The target is nucleoside diphosphate kinase regulator from unclassified Brevundimonas; the sequence shown may be one domain of it.

Target sequence: MSPRPKIYIGAADHDRLSRLVGDMPGAGVAGLLQQELDRAVVEPEGRPARGAPLYRWLHYVDGRSETPRRIQIVMPQDADIDAGKVSILSHVGAGLIGLAEGRTIAWTDPSGAERRLTLVRIEEPEDG

Starting binder, a minibinder of 63 residues: SDEAFEKFASHFSENLARYLREAYRALRRGDERGFRETMERAARRFDDAEYAKEVLERRFGRQ

Folding the sequences together gives this model.
Amino acid sequence: MSPRPKIYIGAADHDRLSRLVGDMPGAGVAGLLQQELDRAVVEPEGRPARGAPLYRWLHYVDGRSETPRRIQIVMPQDADIDAGKVSILSHVGAGLIGLAEGRTIAWTDPSGAERRLTLVRIEEPEDG
Amino acid sequence: SDEAFEKFASHFSENLARYLREAYRALRRGDERGFRETMERAARRFDDAEYAKEVLERRFGRQ
């Protein structure tokens, strides 16, 4: 069976996401996020991101769509769909966190349909 | 408990937390329709409302 692609999460992101998940009931998206955090390659601070970090503009495509969407993955208190800020506790956020450019993550949603997300680009950090 | 609910709700945006409080009150009075309708409104605006709904149903339902 094909394993899921490796994910790469910076140490600061890994730490605050682990604290968040530890405060949550561990089912659904939070359970999936815990599994991803357990298997992630944790990277030292100060290196260029190999996987999608929190609070960085990302471009991804959803399944059959060829039109990329531009979003940031944020902590739940900062979520704002109209501003493109997607909660880490959504399937999109949890699916994309730590994913490298060009990689695809797939899962089966509660209805039984396969969902696929492909990370197209991690933008360079903004000044400030 | 109310304390456990408030700790859970505090992780979300203030606007979503207001929906969660309304939904929690509906669950406490046995108003399953009110709960469902409140969370449907929340899901149109908040991408983590589905997770929050699942937790409310499992952890705080029928209390």

Every structure and every binding effect described here is computed; none has been measured.

## Asp48Glu + Arg59Tyr

Is it true that Asp48Glu + Arg59Tyr, made in the starting design, would leave binding to the target unaffected?

No, predicted binding drops, and the starting design stays as the incumbent, the best design so far. Asp48 sits in a binder loop, where it hydrogen-bonds to the target's Ser87 and packs against Ser87 and Leu89. Arg59, on helix 4, only grazes the target's Pro25. The model finds no reliable pose for the mutant, so its new contacts are unknown. Glu48 keeps the negative charge but is longer, and that extra length may suit the spot around Ser87 poorly. The two mutations arrive together, so the blame cannot be divided.

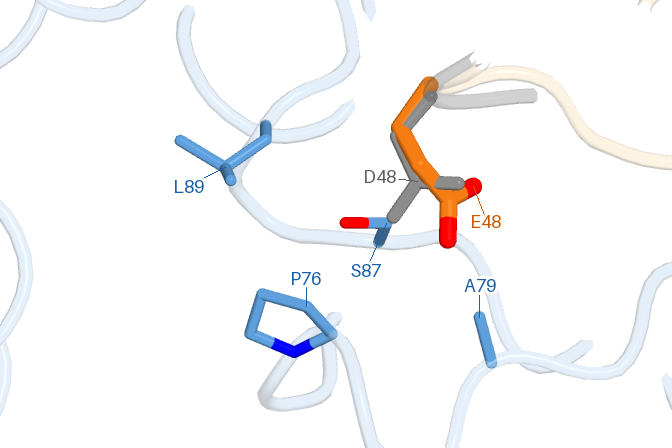
Asp48Glu, with the old side chain in gray, the new one in orange and target residues Pro76, Ala79, Ser87 and Leu89 in blue. These views use one predicted model apiece and draw its polar contacts as dashes; some don't hold up in repeat predictions, and the text doesn't count them.

## Phe8Leu + Glu54Met

Evaluate Phe8Leu + Glu54Met: better binder, worse binder, or equivalent?

Worse binder, by prediction, so the incumbent does not change. Phe8 lies on helix 1 and packs against Met24 and Pro25, two neighboring residues in a target loop. Glu54, on helix 4, has only marginal contact with the target's Ala27 and Gly28. Once again the mutant has no dependable modelled pose. Leucine is still greasy but lacks the aromatic ring, so a likely reason is a poorer fit against Met24 and Pro25. Glu54Met changes at the same time and may share the responsibility.

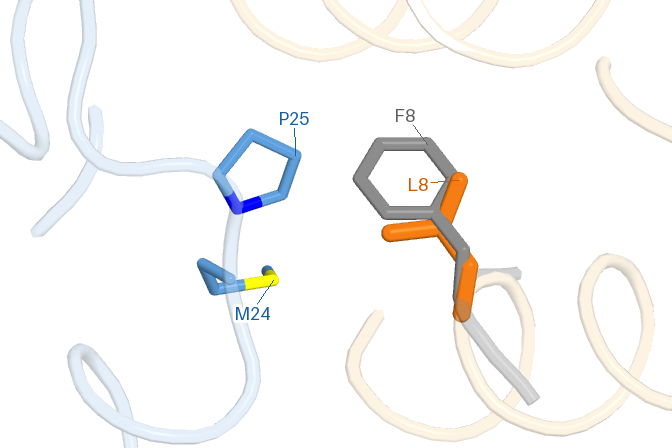
Phe8Leu, shown with target residues Met24 and Pro25.

## Asp47Ser + Glu57Gln

Would you be able to tell me whether Asp47Ser + Glu57Gln damages the interface between this binder and the target?

No, it likely benefits binding: the mutant is predicted to be better and becomes the incumbent. Asp47, in a binder loop, hydrogen-bonds to the backbone of the target's Ser87 and packs against Ile81, Val86, Ser87 and Ser90. Ser47 keeps that hydrogen bond but packs only against Ile81. Elsewhere, Arg45 gains a backbone-to-backbone hydrogen bond with Ile81, Phe46 now packs against Ala79, and Tyr51 adds Val29, while Phe12 lets go of Met24. Residue 57, on helix 4, has no steady target contact before or after. Perhaps a small, uncharged side chain sits more easily here while still offering the hydrogen bond, though the pair is never split.

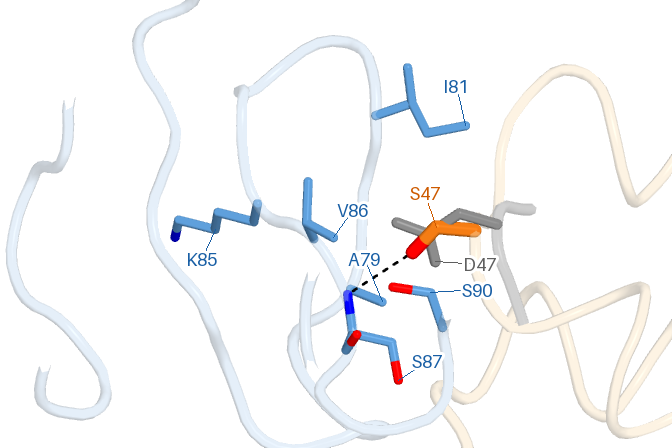
Asp47Ser, shown with target residues Ala79, Ile81, Lys85, Val86, Ser87 and Ser90.

## Phe12Gln + Asp48Tyr

Is it true that adding Phe12Gln + Asp48Tyr to the incumbent would leave binding unaffected?

No, binding is predicted to drop by a large margin, and the incumbent stands. Phe12, in a binder loop, now packs against the target's Pro76 and Leu89. Asp48 still hydrogen-bonds to Ser87 and packs against Ser87 and Leu89. No trustworthy pose emerges for the mutant. Glutamine is polar where Phe12 meets nonpolar residues, and tyrosine replaces a small acid with a bulky ring, so either mutation could plausibly hurt. The result does not say which one matters more.

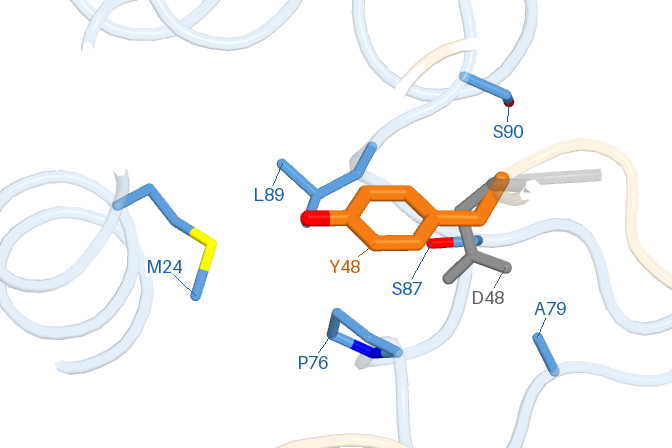
Asp48Tyr, laid onto the earlier design's pose, with target residues Met24, Pro76, Ala79, Ser87, Leu89 and Ser90.

## Ser47Ile + Tyr51Val

Evaluate Ser47Ile + Tyr51Val: better binder, worse binder, or equivalent?

Far worse binder, according to the prediction, and the incumbent is kept. In the incumbent, Ser47 packs against Ile81 and hydrogen-bonds to the backbone of the target's Ser87. Tyr51, on helix 4, packs against Met24, Val29, Ala30 and Leu89 and also hydrogen-bonds to the backbone of Pro25. The mutant's pose is too uncertain to read. Neither isoleucine nor valine has a side chain that can form a hydrogen bond, so both of these bonds should be lost, which probably accounts for much of the damage. How much belongs to each position remains open.

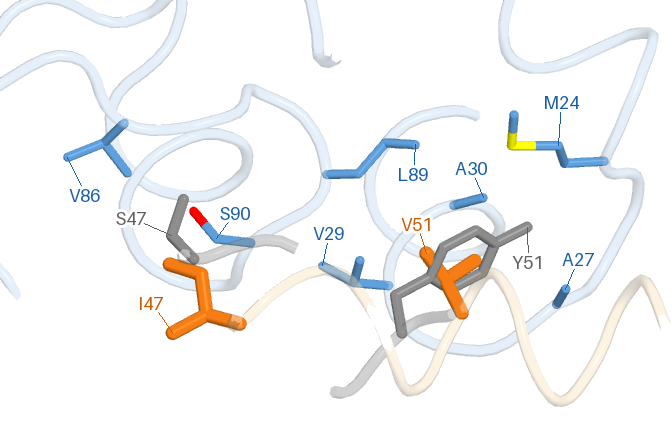
Tyr51Val and Ser47Ile, shown with target residues Met24, Ala27, Val29, Ala30, Val86, Leu89 and Ser90.

## Ser47Pro + Arg59Lys

Would you be able to tell me whether Ser47Pro + Arg59Lys damages the interface?

Yes, binding likely suffers, and the predicted loss is large; the incumbent remains in place. This time the mutant can be modelled with contacts to compare. Pro47 still packs against the target's Ile81, but the hydrogen bond to the backbone of Ser87 is gone. Lys59 packs against Pro25 just as Arg59 does. Two neighbors of residue 47 also lose their hold: Arg45 its backbone-to-backbone bond with Ile81, and Phe46 its packing against Ala79. Phe12 regains Met24. Since residue 59 keeps its contact, the proline, which cannot offer serine's side-chain hydrogen bond, is the likelier culprit, though not a proven one.

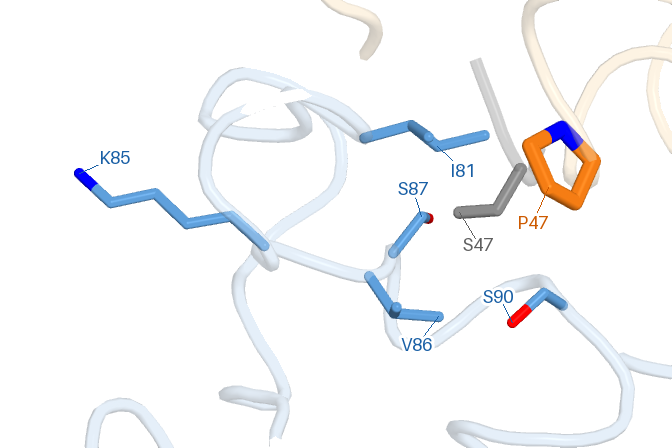
Ser47Pro, shown with target residues Ile81, Lys85, Val86, Ser87 and Ser90.

## Ser47Gly + Asp48Ser

Is it true that Ser47Gly + Asp48Ser would leave binding to the target as it is?

No, binding is expected to fall far below that of the incumbent, which is retained. These two loop residues sit side by side and both engage the target's Ser87: Ser47 through a hydrogen bond to its backbone, Asp48 through another hydrogen bond and by packing. Asp48 also packs against Leu89. The mutant yields no pose worth interpreting. Glycine has no side chain to bond with, and serine lacks aspartate's charge and is smaller, so the grip on Ser87 probably weakens. The two effects cannot be told apart.

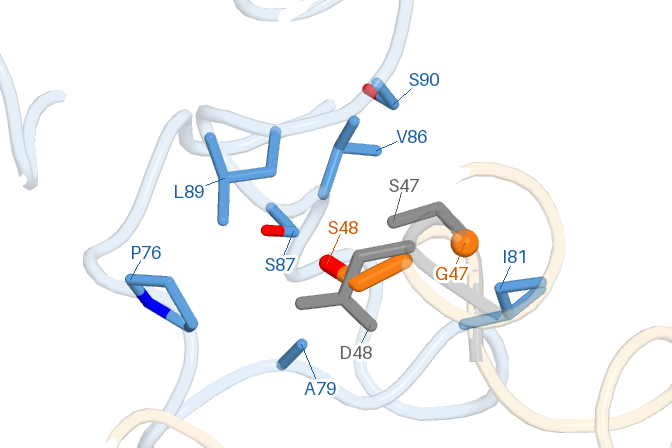
Asp48Ser and Ser47Gly, laid onto the earlier design's pose, with target residues Pro76, Ala79, Ile81, Val86, Ser87, Leu89 and Ser90.

## Phe46Trp + Tyr51Met

Evaluate Phe46Trp + Tyr51Met: better binder, worse binder, or equivalent?

Much the worse binder, in the model's estimate, so the incumbent holds its place. Phe46, in the loop just before Ser47, packs against the target's Ala79. Tyr51 packs against Met24, Val29, Ala30 and Leu89 and hydrogen-bonds to the backbone of Pro25. The mutant's contacts cannot be read with confidence. Methionine can still pack against nonpolar residues, but it has neither the ring nor the hydroxyl of tyrosine, which may be why it falls short. Tryptophan at 46 is larger than phenylalanine and could add to the trouble.

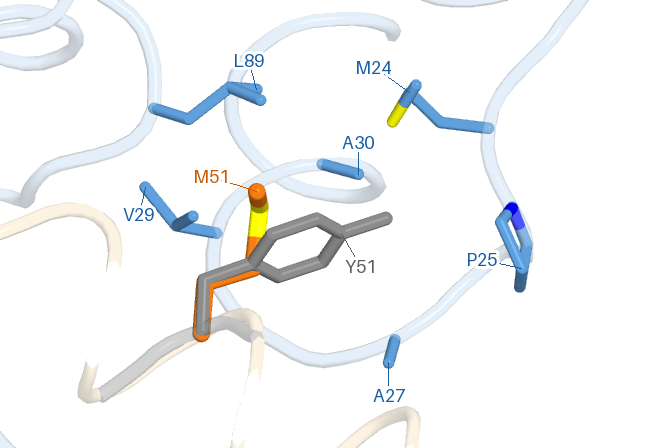
Tyr51Met, laid onto the earlier design's pose, with target residues Met24, Pro25, Ala27, Val29, Ala30 and Leu89.

## Phe12Leu + Ser13Arg

Would you be able to tell me whether Phe12Leu + Ser13Arg damages the interface between binder and target?

Yes, binding likely suffers badly, and the incumbent is unchanged. Phe12 packs against the target's Pro76 and Leu89. Its loop neighbor Ser13 packs against Gln77 and shares a backbone-to-backbone hydrogen bond with Pro76. The prediction offers no firm pose for the mutant. Leucine is nonpolar but not aromatic, and arginine is far larger than serine and charged, so a crowded or poorly filled contact is a reasonable guess. Neither mutation is tested alone.

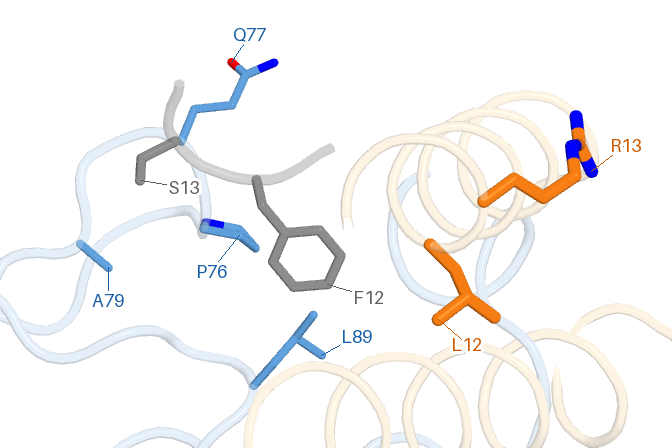
Ser13Arg and Phe12Leu, laid onto the earlier design's pose, with target residues Pro76, Gln77, Ala79 and Leu89.

## Arg58Met + Gly61Pro

Is it true that Arg58Met + Gly61Pro would leave binding unaffected?

No, predicted binding rises, and this mutant becomes the incumbent. Arg58, on helix 4, has only a faint contact with the target's Ala27. Met58 packs against both Pro25 and Ala27. Residue 61, in the loop near the binder's end, has no steady target contact as glycine or as proline. A flexible, nonpolar side chain suits these two nonpolar target residues better than a charged one, which is a sensible reading of the gain. Still, Gly61Pro could contribute in a way that contacts do not show.

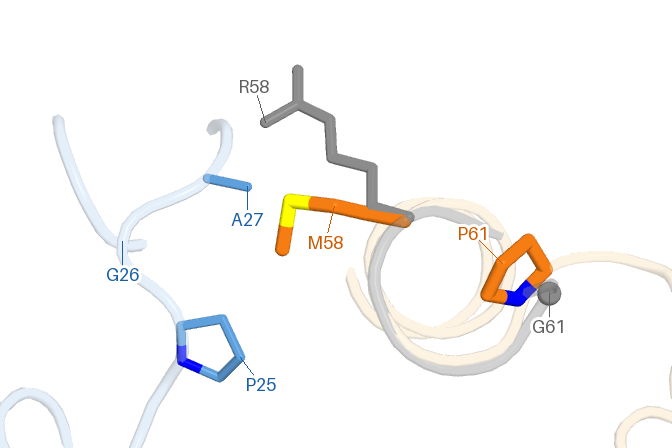
Arg58Met and Gly61Pro, shown with target residues Pro25, Gly26 and Ala27.

## Glu32Lys + Arg59Asn

Evaluate Glu32Lys + Arg59Asn: better binder, worse binder, or equivalent?

Equivalent, as far as the prediction can tell, and the incumbent stays. Glu32, on helix 3, has no steady contact with the target, and neither does Lys32. At position 59, arginine packs against the target's Pro25, whereas the shorter asparagine hardly reaches it. Ser47 meanwhile picks up packing against Val86. The weaker contact at 59 seems to cost little overall, perhaps because it lies at the margin of the interface, though a small effect from one mutation could be hiding one from the other.

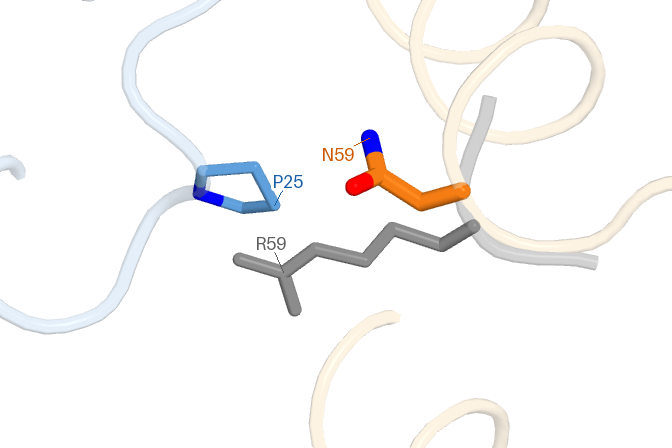
Arg59Asn, shown with target residue Pro25.

## Phe8Lys + Arg44Ala

Would you be able to tell me whether Phe8Lys + Arg44Ala damages the interface?

Yes, the computed effect is a large loss of binding, and the incumbent survives. Phe8 packs against the target's Met24 and Pro25, as it does in the starting design. Arg44, on helix 3, makes only slight contact with Ile81. The mutant has no pose that can be relied on. Lysine puts a positive charge where an aromatic ring meets nonpolar residues, a probable source of the loss. Arg44Ala removes a minor contact and cannot be ruled out as a contributor.

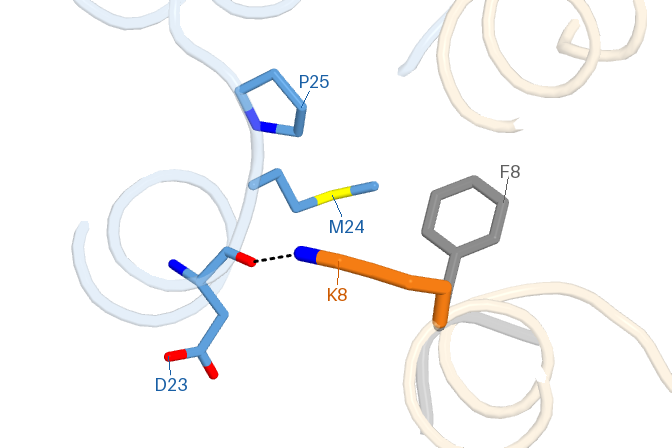
Phe8Lys, shown with target residues Asp23, Met24 and Pro25.

## His11Phe + Glu54Asp

Is it true that His11Phe + Glu54Asp would leave binding to the target unaffected?

No, binding is predicted to drop, and the incumbent carries on. His11, on helix 1, packs against the target's Leu20, Asp23 and Met24 and hydrogen-bonds to Asp23. Phe11 still packs against Asp23 and Met24 but loses Leu20 and the hydrogen bond. Nearby, Phe12 trades Leu89 for Met24. At position 54, the slight touch on Gly28 disappears when glutamate becomes aspartate. Phenylalanine is aromatic but cannot form a hydrogen bond to the acidic Asp23, which probably explains at least part of the drop.

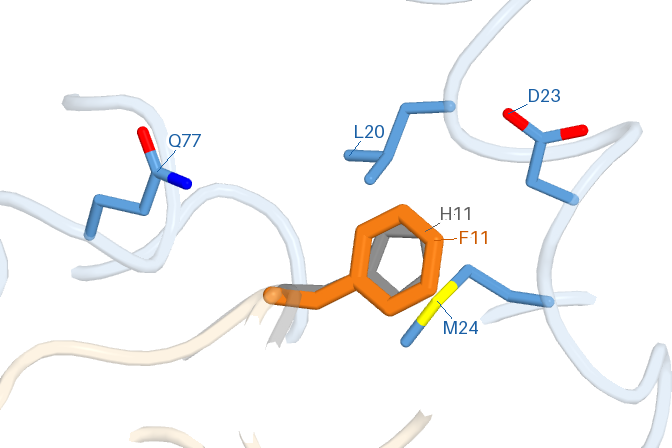
His11Phe, shown with target residues Leu20, Asp23, Met24 and Gln77.

## Leu16Glu + Arg59Asn

Evaluate Leu16Glu + Arg59Asn: better binder, worse binder, or equivalent?

Better binder, by prediction, and the new incumbent. Leu16, on helix 2, has no steady target contact, and Glu16 merely brushes Pro76. Asn59 again has less contact with Pro25 than Arg59 does. Ser47 gains packing against Val86, but Phe12 loses Leu89, Ser13 loses its backbone-to-backbone bond with Pro76, and Arg45 loses a salt bridge with Asp80. On balance the contacts do not explain the gain. Arg59Asn makes no clear difference alongside Glu32Lys, so Leu16Glu may matter more, but it is never tried alone.

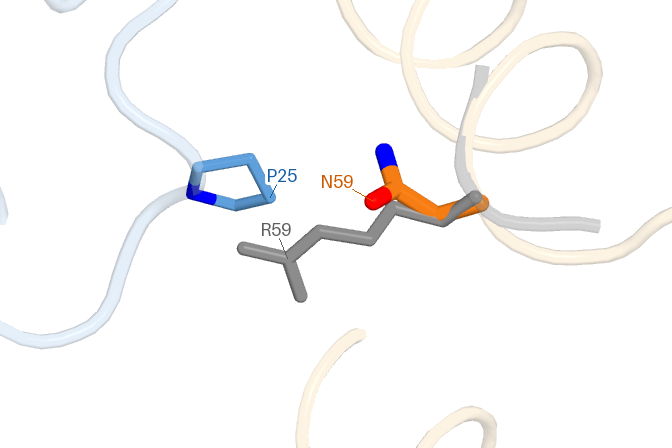
Arg59Asn, shown with target residue Pro25.

## Phe46Val + Tyr51Trp

Would you be able to tell me whether Phe46Val + Tyr51Trp damages the interface between this binder and the target?

Yes, binding likely suffers, with a large predicted drop, and the incumbent remains. Phe46 packs against the target's Ala79. Tyr51 packs against Met24, Val29, Ala30 and Leu89 and hydrogen-bonds to the backbone of Pro25. No settled pose is available for the mutant. Tryptophan keeps an aromatic character but is bulkier and has no hydroxyl, so it may not fit where tyrosine does. Valine at 46 is smaller than phenylalanine and not aromatic, and it may also weaken the contact.

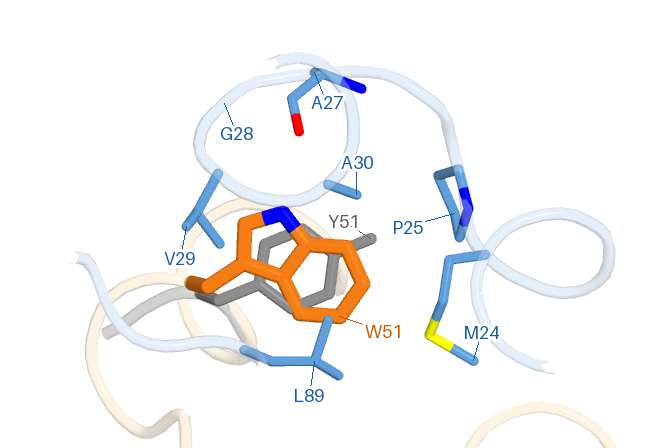
Tyr51Trp, laid onto the earlier design's pose, with target residues Met24, Pro25, Ala27, Gly28, Val29, Ala30 and Leu89.

## Ser47Asn + Tyr51Leu

Is it true that Ser47Asn + Tyr51Leu would leave binding unaffected?

No, a large drop is predicted, and the incumbent is not replaced. Ser47 now packs against the target's Val86 and still hydrogen-bonds to the backbone of Ser87; Tyr51 keeps the contacts described above. The model cannot place the mutant convincingly. Leucine lacks the hydroxyl needed for the bond to Pro25's backbone, a likely part of the problem. Asparagine can form hydrogen bonds but is larger than serine, and its own share of the loss is unclear.

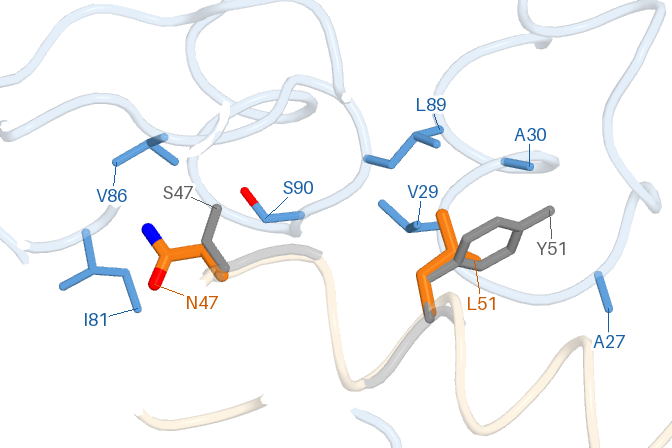
Tyr51Leu and Ser47Asn, laid onto the earlier design's pose, with target residues Ala27, Val29, Ala30, Ile81, Val86, Leu89 and Ser90.

## The best design and what the target wants

Which design finishes best? It is the mutant made by Leu16Glu + Arg59Asn, which also carries Asp47Ser, Glu57Gln, Arg58Met and Gly61Pro. It is predicted to bind far better than the starting design.

Final binder: SDEAFEKFASHFSENEARYLREAYRALRRGDERGFRETMERAARRFSDAEYAKEVLQMNFPRQ

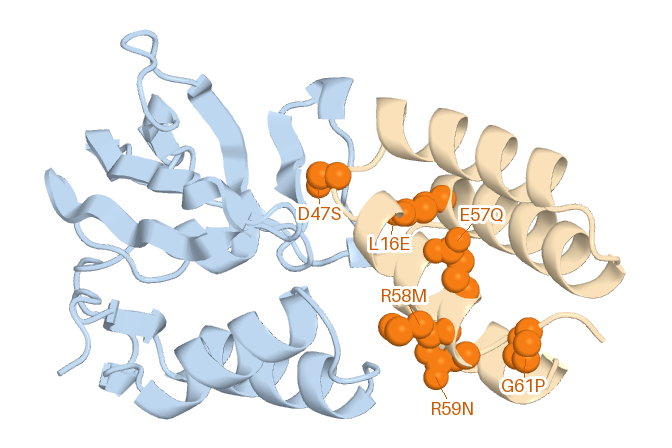
The whole final complex, with the target in pale blue, the binder in pale orange and the side chains that differ from the start as orange spheres.

What, then, does this target want from a binder? The predictions favor an aromatic residue at 8, against Met24 and Pro25, and phenylalanine at 12, near Pro76. They favor histidine at 11, which can bond to Asp23, and tyrosine at 51, which combines nonpolar packing with a hydrogen bond to the backbone of Pro25. All four replacements tried at 51 do far worse, though always with a second mutation.

Around Ser87, they favor a small serine at 47 and aspartate at 48. Proline, glycine, isoleucine and asparagine at 47 all accompany large losses, as do tyrosine and serine at 48; glutamate at 48 accompanies a plainer one. Phenylalanine at 46 is best left alone, on less certain evidence. At 58, a nonpolar side chain such as methionine looks welcome beside Pro25 and Ala27. Position 59 appears to tolerate asparagine, and glutamate at 16 may help for reasons the contacts leave open.

What is best avoided is charge or polarity where phenylalanine meets nonpolar residues, and the loss of side chains that hydrogen-bond to Asp23, Pro25 or Ser87. Because every mutant combines two mutations, these remain leanings for each position, not isolated effects.